# Nanobody mutations against a Flavobacterium carboxypeptidase-like regulatory domain-containing protein

Target sequence: MKQLLYISFFLFSILSFGQNIKTKTIKVFVFGSVSYIKTQIPVFEADILIYTDGRVRETKTDKDGKFQIEVKEGDELIFSVLGYDEQKILITDKNCYKIFLWSKDFDVWESRKTFKKNRRYYRKLEKEILKKEKKGIYDCFD

Starting nanobody, numbered sequentially like the target: QVQLQESGGGLVQPGGSLRLSCAASGTTVSRNTMGWYRQAPGKERELVASITPQGLKGYAESVEGRFTISRDNVKNTLYLQMNSLKPEDTAMYYCRDIPYDSWGQGTQVTVSS

Here is the predicted structure of the unmutated complex.
Amino acid sequence: MKQLLYISFFLFSILSFGQNIKTKTIKVFVFGSVSYIKTQIPVFEADILIYTDGRVRETKTDKDGKFQIEVKEGDELIFSVLGYDEQKILITDKNCYKIFLWSKDFDVWESRKTFKKNRRYYRKLEKEILKKEKKGIYDCFD
Amino acid sequence: QVQLQESGGGLVQPGGSLRLSCAASGTTVSRNTMGWYRQAPGKERELVASITPQGLKGYAESVEGRFTISRDNVKNTLYLQMNSLKPEDTAMYYCRDIPYDSWGQGTQVTVSS
């Protein structure tokens, strides 16, 4: 009984090690909070640092807040984006991920006119994002 | 207004070591994500190492285990300790204040083979 369990554990370790060496390309959609609206919207054309087990890579989101990167199942990714709190995800058998970043708290003097202008801009952008979402632009399922 | 000045480059034999320094003014190295980049002739500039304000460090795969990023908050200086240098590490090395996209002028590292 103990000898069979010992052999089974050893074989499991060998098989698991072999399965974990393969890389894959994943798609990641990046959304962030904005003070003027409740909906988190895509983080467009932004530099992103990605930390994985002591490694760092730099990439950039596209016009839809999306990027691709090579990873392995079991990787833990930490995302660092200017103005947002860091976020961690675990890479599973999925090949598409959505991450939702929260903006850092920030006290800035803003005139009433500037606030209204920015809110108008972001509400208009929010409507456009919801329209694209309805069209499936941000879907992880094809 | 952000100024970054790299130093510590030079000529070294394979297996040797160098320490690069980046003296900063108009920014605080402990408050921004800071990075070291390099550019070899005919190649694109690549990220080598970075450190976040929280002290999370990361390295490019090609230098992991050989290079160490650090900072001295009193001197407002970023460092790159480079050990076990290879000819492939030959490049111009740049310090970057990543949030402000500010770069130094660079320091040359040459590893003779």
């Amino acid at each position: 009984m103990k000898q069979l369990l010992y052999i089974s554990f050893f074989l499991f370790s060998i098989l698991s090690f072999g399965q974990n060496i393969k890389t894959k390309t994943i798609k990641v959609f990046v959304f962030g909070s904005v003070s003027y609206i409740k909906t988190q919207i895509p983080v467009f054309e932004a530099d992103i640092l990605i930390y994985t087990d002591g490694r760092v890579r730099e990439t950039k989101t596209d016009k839809d807040g999306k990027f691709q990167i090579e990873v392995k199942e079991g990787d833990e990714l930490i995302f660092s984006v200017l103005g947002y709190d860091e976020q961690k995800i675990l890479i599973t058998d999925k090949n598409c991920y959505k991450i939702f970043l929260w903006s850092k708290d920030f006290d800035v003097w803003e005139s009433r006119k500037t606030f209204k202008k920015n809110r108008r801009y972001y509400r208009k952008l929010e409507k456009e994002i919801l329209k694209k979402e309805k069209k499936g632009i941000y879907d992880c399922f094809d | 207004q952000v100024q970054l000045q790299e130093s510590g480059g030079g000529l070294v034999q394979p297996g040797g070591s160098l320490r690069l320094s980046c003296a900063a003014s108009g920014t605080t190295v402990s408050r921004n994500t800071m990075g070291w980049y390099r550019q070899a002739p005919g190649k694109e500039r690549e990220l080598v190492a970075s450190i976040t304000p929280q002290g999370l460090k990361g390295y490019a795969e090609s230098v992991e285990g050989r290079f160490t990023i650090s900072r001295d908050n009193v001197k407002n200086t970023l460092y790159l300790q480079m050990n076990s240098l290879k000819p492939e590490d030959t490049a111009m090395y740049y310090c970057r204040d990543i949030p402000y996209d500010s770069w130094g002028q660079g320091t040359q590292v040459t590893v003779s083979s």

All structures and binding outcomes here come from computed models of the complex, not from measurements.

## Trial 1: L56K

Leu56, in the binder's CDR2, rests against the target's Tyr51 and Ile78. Replacing it with lysine is predicted to impair binding. The variant has no reliable modeled position on the target, so its contacts are unknown. A charged side chain probably suits this aromatic and aliphatic patch less well than leucine.

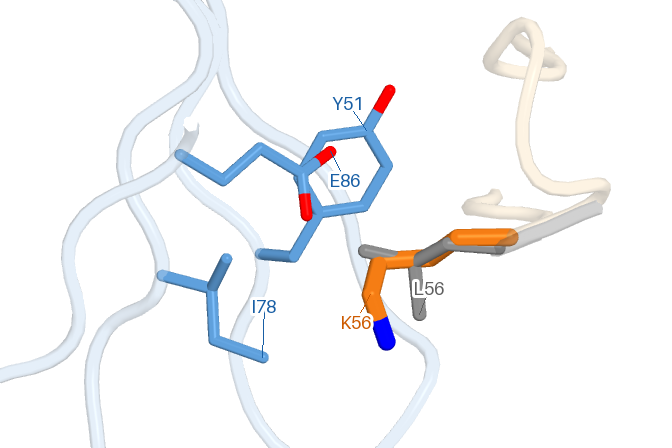
L56K beside target Tyr51, Ile78 and Glu86, with the old side chain gray, the new one orange and target residues blue. Here and below, any dashes link polar atoms that lie close in one sampled model; the discussion ignores those that don't recur across predictions.

## Trial 2: L56I, R96M, P99T

Along with Leu56, this trial changes the binder's CDR3, where Arg96 forms salt bridges with target Asp47 and Glu58, and Pro99 lies against target Leu82. Predicted affinity is lower, and the binding geometry is uncertain. Losing arginine's positive charge is a plausible cause, but the mutations cannot be judged separately.

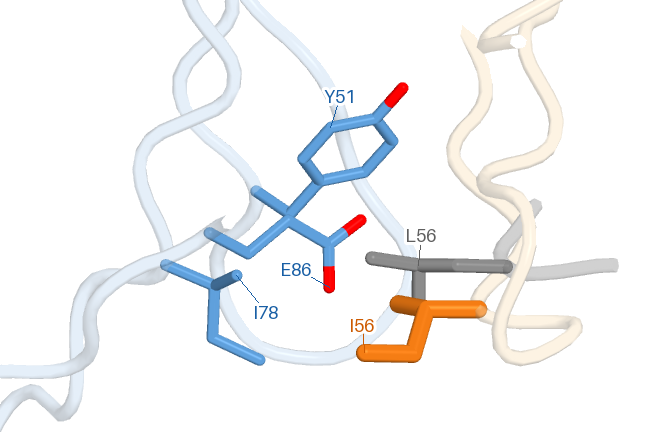
L56I with target Tyr51, Ile78 and Glu86.

## Trial 3: R96Q

Here only the binder's Arg96, the partner of target Asp47 and Glu58, is replaced. The mutation is expected to hurt, and no dependable complex emerges. Glutamine can donate hydrogen bonds but is shorter and neutral, which suggests that these carboxylates favor a long, positively charged partner.

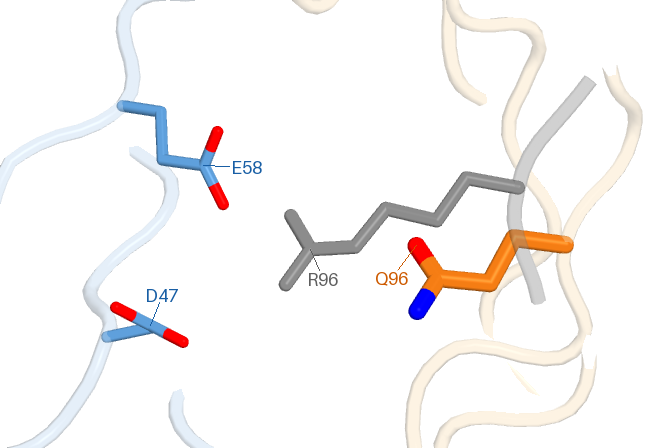
R96Q with target Asp47 and Glu58.

## Trial 4: S50D, P99V

The binder's Ser50, in CDR2, hydrogen-bonds to target Tyr51, while Pro99 contacts target Leu82. Together these mutations are predicted to impair binding severely. The model cannot place the variant with confidence. Aspartate may be costly to bury near target Leu49 and Val56, although the valine could also contribute.

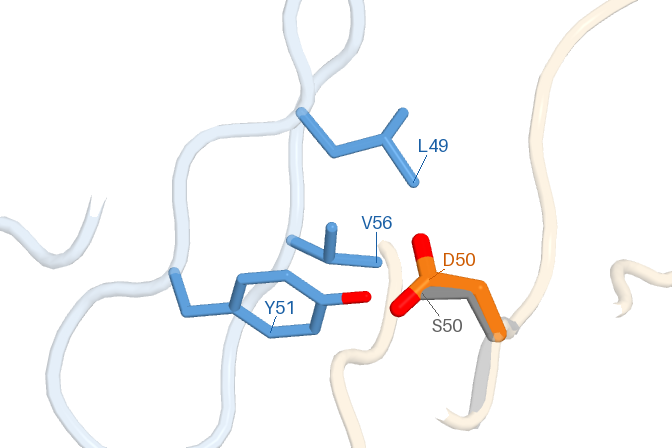
S50D, overlaid on the earlier design's pose, with target Leu49, Tyr51 and Val56.

## Trial 5: T33S

Thr33, in the binder's CDR1, only grazes target Leu49, Tyr51 and Ser80. With serine there, predicted affinity is essentially unchanged, and the starting design remains the best so far. Ser33 keeps a faint contact with target Ser80, so the lost methyl group apparently does little.

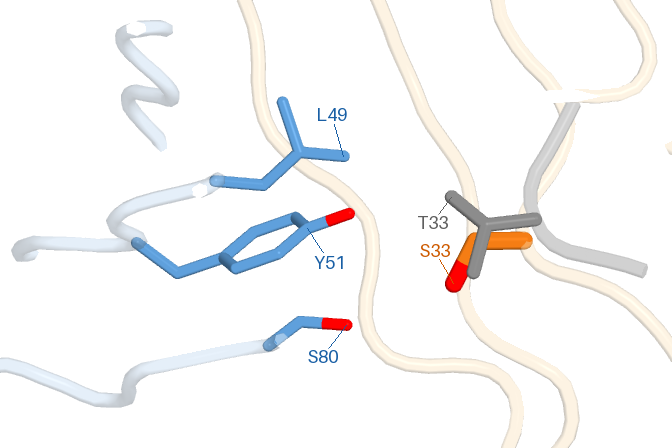
T33S with target Leu49, Tyr51 and Ser80.

## Trial 6: T52L, I98W

The binder's Thr52, in CDR2, leans on target Tyr51, and Ile98, in CDR3, meets target Leu49. Predicted affinity is much higher with the pair of mutations, and both are carried forward.

Leu52 stays against target Tyr51, while Trp98 spreads across target Asp47, Leu49 and Glu58. The binder's Ser50 now reaches target Val56, although Leu56 loses target Ile78 and Pro99 loosens from target Leu82. The broad indole ring and the more hydrophobic leucine probably bury more surface, but their shares of the gain are unknown.

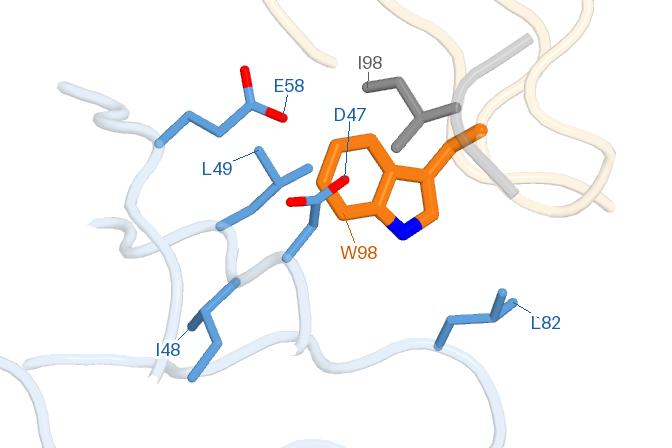
I98W with target Asp47, Ile48, Leu49, Glu58 and Leu82.

## Trial 7: L52T, Q54G, L56K

In the binder's CDR2, Leu52 and Leu56 both contact target Tyr51, whereas Gln54 has no lasting partner. The combination is expected to hurt relative to the best design so far.

Thr52 touches target Tyr51 and hydrogen-bonds to Glu86, Lys56 lies along target Tyr51 and Ile78, and Gly54 remains unengaged. The binder's Trp98 also reaches target Ile48. The added contacts do not explain the loss, which may reflect more polar surroundings for the target's tyrosine ring.

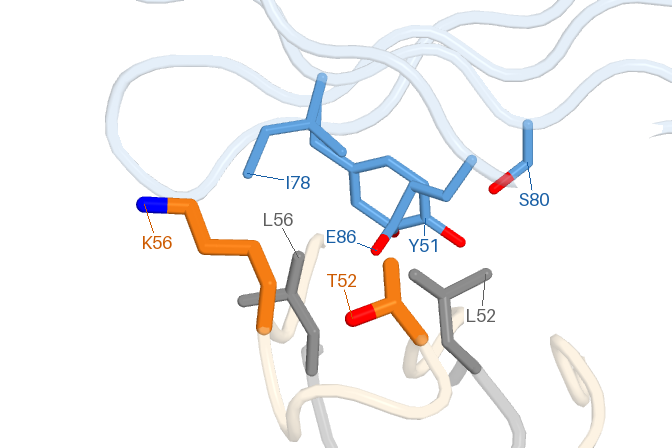
L52T and L56K with target Tyr51, Ile78, Ser80 and Glu86.

## Trial 8: G58D, Y59K, P99F

The binder's Gly58, in CDR2, sits lightly against target Tyr51, Gly54, Arg55 and Val56. Its neighbor Tyr59 makes backbone-to-backbone hydrogen bonds with target Gly54 and Val56, and Pro99 just brushes target Leu82. Predicted affinity is far lower, with no trustworthy binding geometry. A side chain at position 58 might crowd the backbone pairing next door, though either of the other mutations could also be responsible.

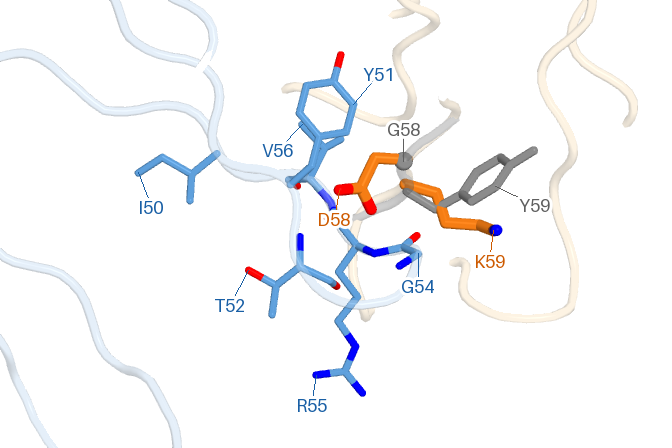
Y59K and G58D, overlaid on the earlier design's pose, with target Ile50, Tyr51, Thr52, Gly54, Arg55 and Val56.

## Trial 9: S50Q, L56E

The binder's Ser50 hydrogen-bonds to target Tyr51 and touches Val56, and the binder's Leu56 lies against the same tyrosine. These mutations are expected to hurt badly, and the modeled placement is unreliable. A longer polar side chain and a carboxylate may both be poorly matched to this largely hydrophobic surface.

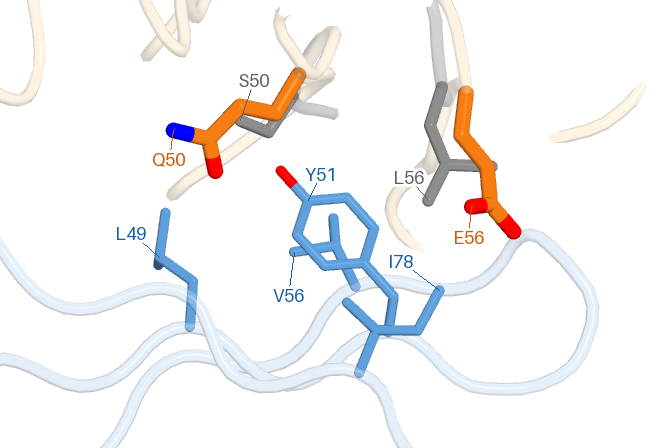
S50Q and L56E with target Leu49, Tyr51, Val56 and Ile78.

## Trial 10: I51Y, G58L

Ile51, in the binder's CDR2, makes only marginal contact with target Tyr51, and the binder's Gly58 skims that residue and target Gly54 to Val56. Enlarging both is predicted to impair binding greatly. No convincing complex is found. Leucine may not fit where glycine lets the chains approach closely, or the new tyrosine may distort CDR2.

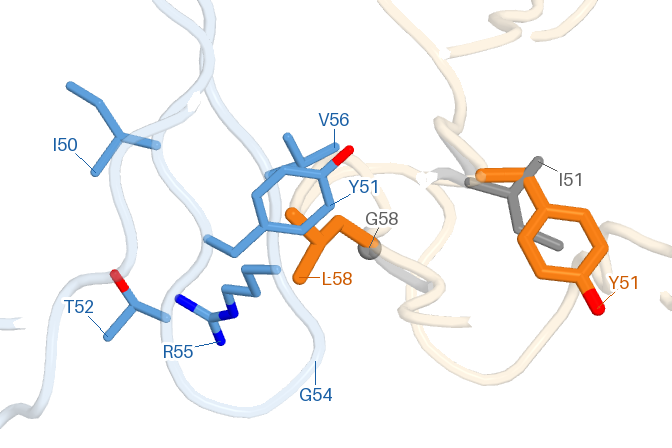
G58L and I51Y, overlaid on the earlier design's pose, with target Ile50, Tyr51, Thr52, Gly54, Arg55 and Val56.

## Trial 11: S50F

This trial changes only the binder's Ser50, which sits against target Tyr51 and Val56 and hydrogen-bonds to the former. With phenylalanine, predicted affinity is much lower and the binder's position is unresolved. The site is fairly nonpolar, so the likely problem is shape: a wide, rigid ring may not fit between the chains.

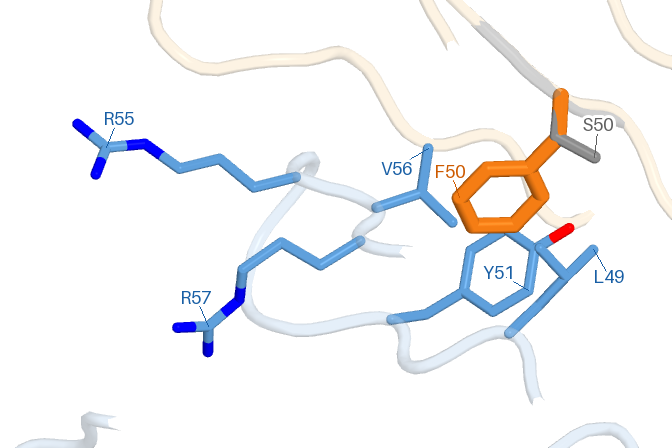
S50F, overlaid on the earlier design's pose, with target Leu49, Tyr51, Arg55, Val56 and Arg57.

## Trial 12: L52T, L56K

The binder's two leucines against target Tyr51 are replaced as in trial 7, this time keeping Gln54. The pair is predicted to impair binding.

Thr52 and Lys56 both still touch target Tyr51, Lys56 reaches target Ile78, and Trp98 adds target Ile48. The loss therefore does not require Q54G. As in trial 1, hydrophobic character seems to matter here, perhaps more than contact alone.

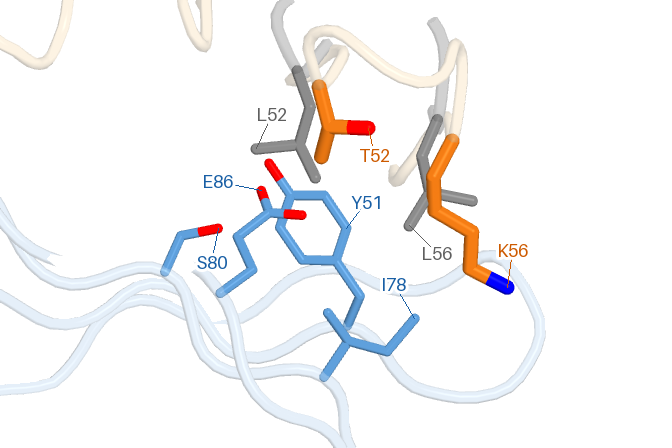
L52T and L56K with target Tyr51, Ile78, Ser80 and Glu86.

## Trial 13: G58F, W98K

The binder's Gly58 lies close to target Tyr51 and Gly54 to Val56, while Trp98 covers target Asp47, Leu49 and Glu58. Predicted affinity is far lower, and the model gives no credible arrangement of the chains. Lysine could complement the target's acidic residues but gives up the indole's flat surface. Crowding by Phe58 is an equally plausible cause.

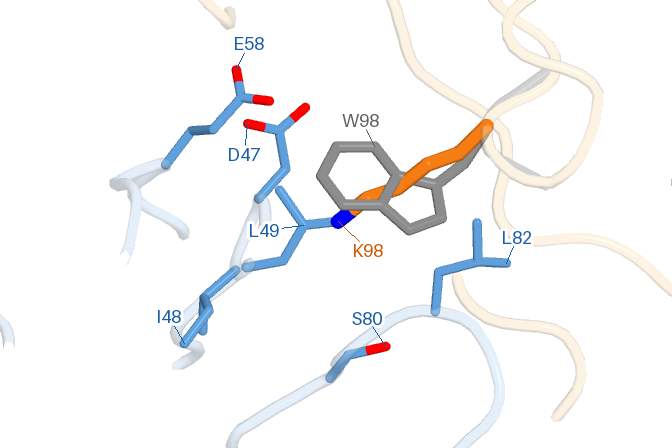
W98K, overlaid on the earlier design's pose, with target Asp47, Ile48, Leu49, Glu58, Ser80 and Leu82.

## Trial 14: S50M, Y59T, Y100L

The binder's Ser50 contacts target Tyr51 and Val56, Tyr59 pairs through its backbone with target Gly54 and Val56, and Tyr100, in CDR3, has no consistent contact. The combination is predicted to improve binding and becomes the best design so far.

Met50 gives up serine's hydrogen bond and nestles against target Leu49 and Val56. Thr59 preserves the backbone pairing, and Leu100 stays unengaged. Elsewhere in the binder, Leu52 reaches target Glu86, Leu56 regains target Ile78, and Trp98 hydrogen-bonds to target Glu58. The binder's framework Tyr37 loses its packing against target Glu58, and Arg96 its salt bridge to target Asp47.

Flexible, nonpolar methionine may fill a space that rigid phenylalanine and the polar replacements cannot, although its contribution is not isolated.

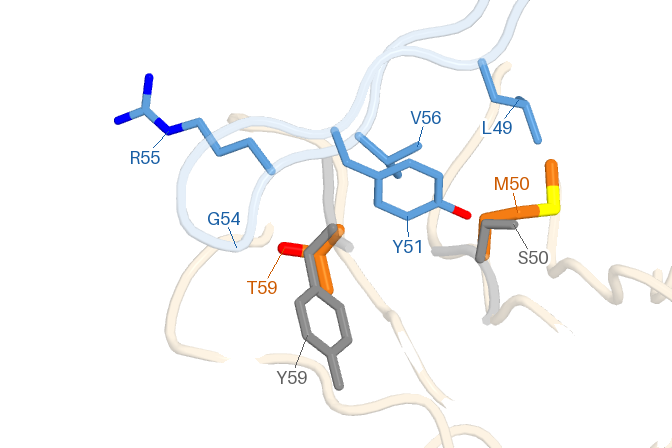
S50M and Y59T with target Leu49, Tyr51, Gly54, Arg55 and Val56.

## Trial 15: G58F, W98Y

The binder's Gly58 still skims target Tyr51 and Gly54 to Val56. Trp98 now lies across target Asp47, Leu49 and Leu82 and hydrogen-bonds to Glu58. These mutations are expected to hurt severely, and the complex cannot be modeled with confidence. Every variant that replaces Gly58 has fared this way, pointing to a lack of room there, though each carries other mutations.

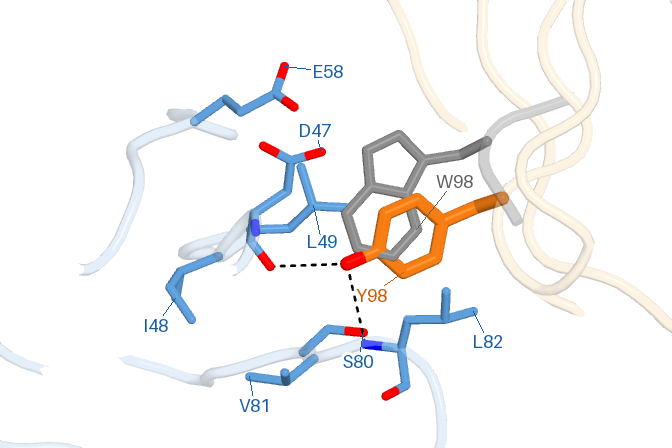
W98Y with target Asp47, Ile48, Leu49, Glu58, Ser80, Val81 and Leu82.

## Trial 16: P99T

In the best design so far, the binder's Pro99 again rests against target Leu82. Threonine is expected to help, and the mutation is kept.

Thr99 makes only slight contact with target Leu82, while the binder's Leu52 gains target Ser80. The local contacts do not explain the gain; releasing proline's backbone constraint may let CDR3 settle differently. The result also suggests that the loss in trial 2 came from the accompanying mutations, although the background differs.

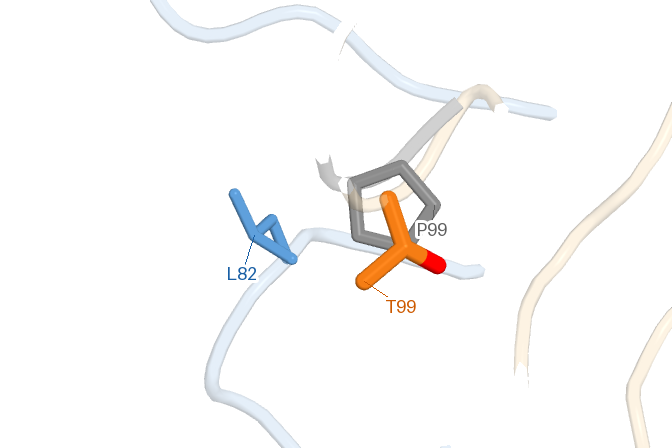
P99T with target Leu82.

## Trial 17: W98Y

The binder's Trp98, which covers target Asp47, Leu49 and Leu82 and hydrogen-bonds to Glu58, is now replaced alone. Predicted affinity is about the same, and tryptophan is retained.

Tyr98 keeps target Leu49 and Leu82 but loses Asp47 and Glu58, and the binder's Met50 gains a backbone hydrogen bond to target Tyr51. Aromatic cover for the two leucines thus appears sufficient. This implicates G58F as the main cause of the loss in trial 15.

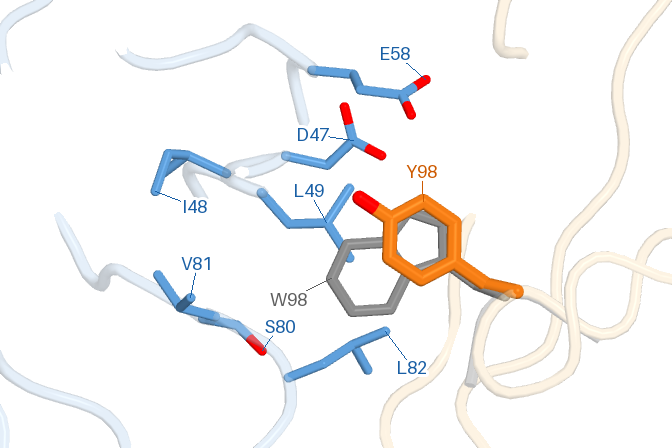
W98Y with target Asp47, Ile48, Leu49, Glu58, Ser80, Val81 and Leu82.

## Final design and target preferences

The best design overall comes from trial 16 and carries S50M, T52L, Y59T, I98W, P99T and Y100L. Its interface is modeled with confidence, and its predicted affinity is much higher than that of the starting design.

Final sequence: QVQLQESGGGLVQPGGSLRLSCAASGTTVSRNTMGWYRQAPGKERELVAMILPQGLKGTAESVEGRFTISRDNVKNTLYLQMNSLKPEDTAMYYCRDWTLDSWGQGTQVTVSS

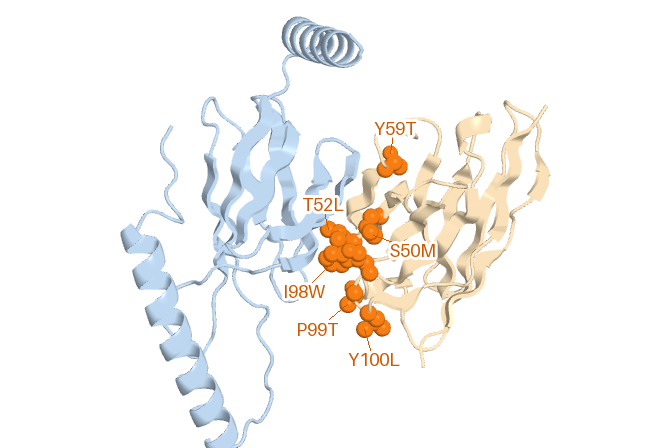
The final complex, with the target pale blue, the binder pale orange and side chains that differ from the start shown as orange spheres.

The predictions favor hydrophobic cover for the target's exposed strands. The binder's Met50 meets target Leu49, Tyr51 and Val56, Leu52 and Leu56 adjoin target Tyr51, and Leu47 contacts target Val56 and Arg57. Binder position 98 suits an aromatic ring, tryptophan or tyrosine, over target Leu49 and Leu82. Beside it, threonine is preferred to proline at position 99 in the final background.

Polar contacts complete the modeled interface. Binder position 96 favors arginine, which joins Tyr37 in engaging target Glu58. The framework's Glu61 and Glu64 form salt bridges with target Arg55, though they and Tyr37 and Leu47 were never varied. Position 59 pairs with target Gly54 and Val56 through its backbone, as either tyrosine or threonine, and appears to need glycine next to it at position 58.

The predictions argue against replacing the binder's Gly58, neutralizing Arg96, putting a charge at position 56, or placing a rigid ring, and probably aspartate or glutamine, at position 50.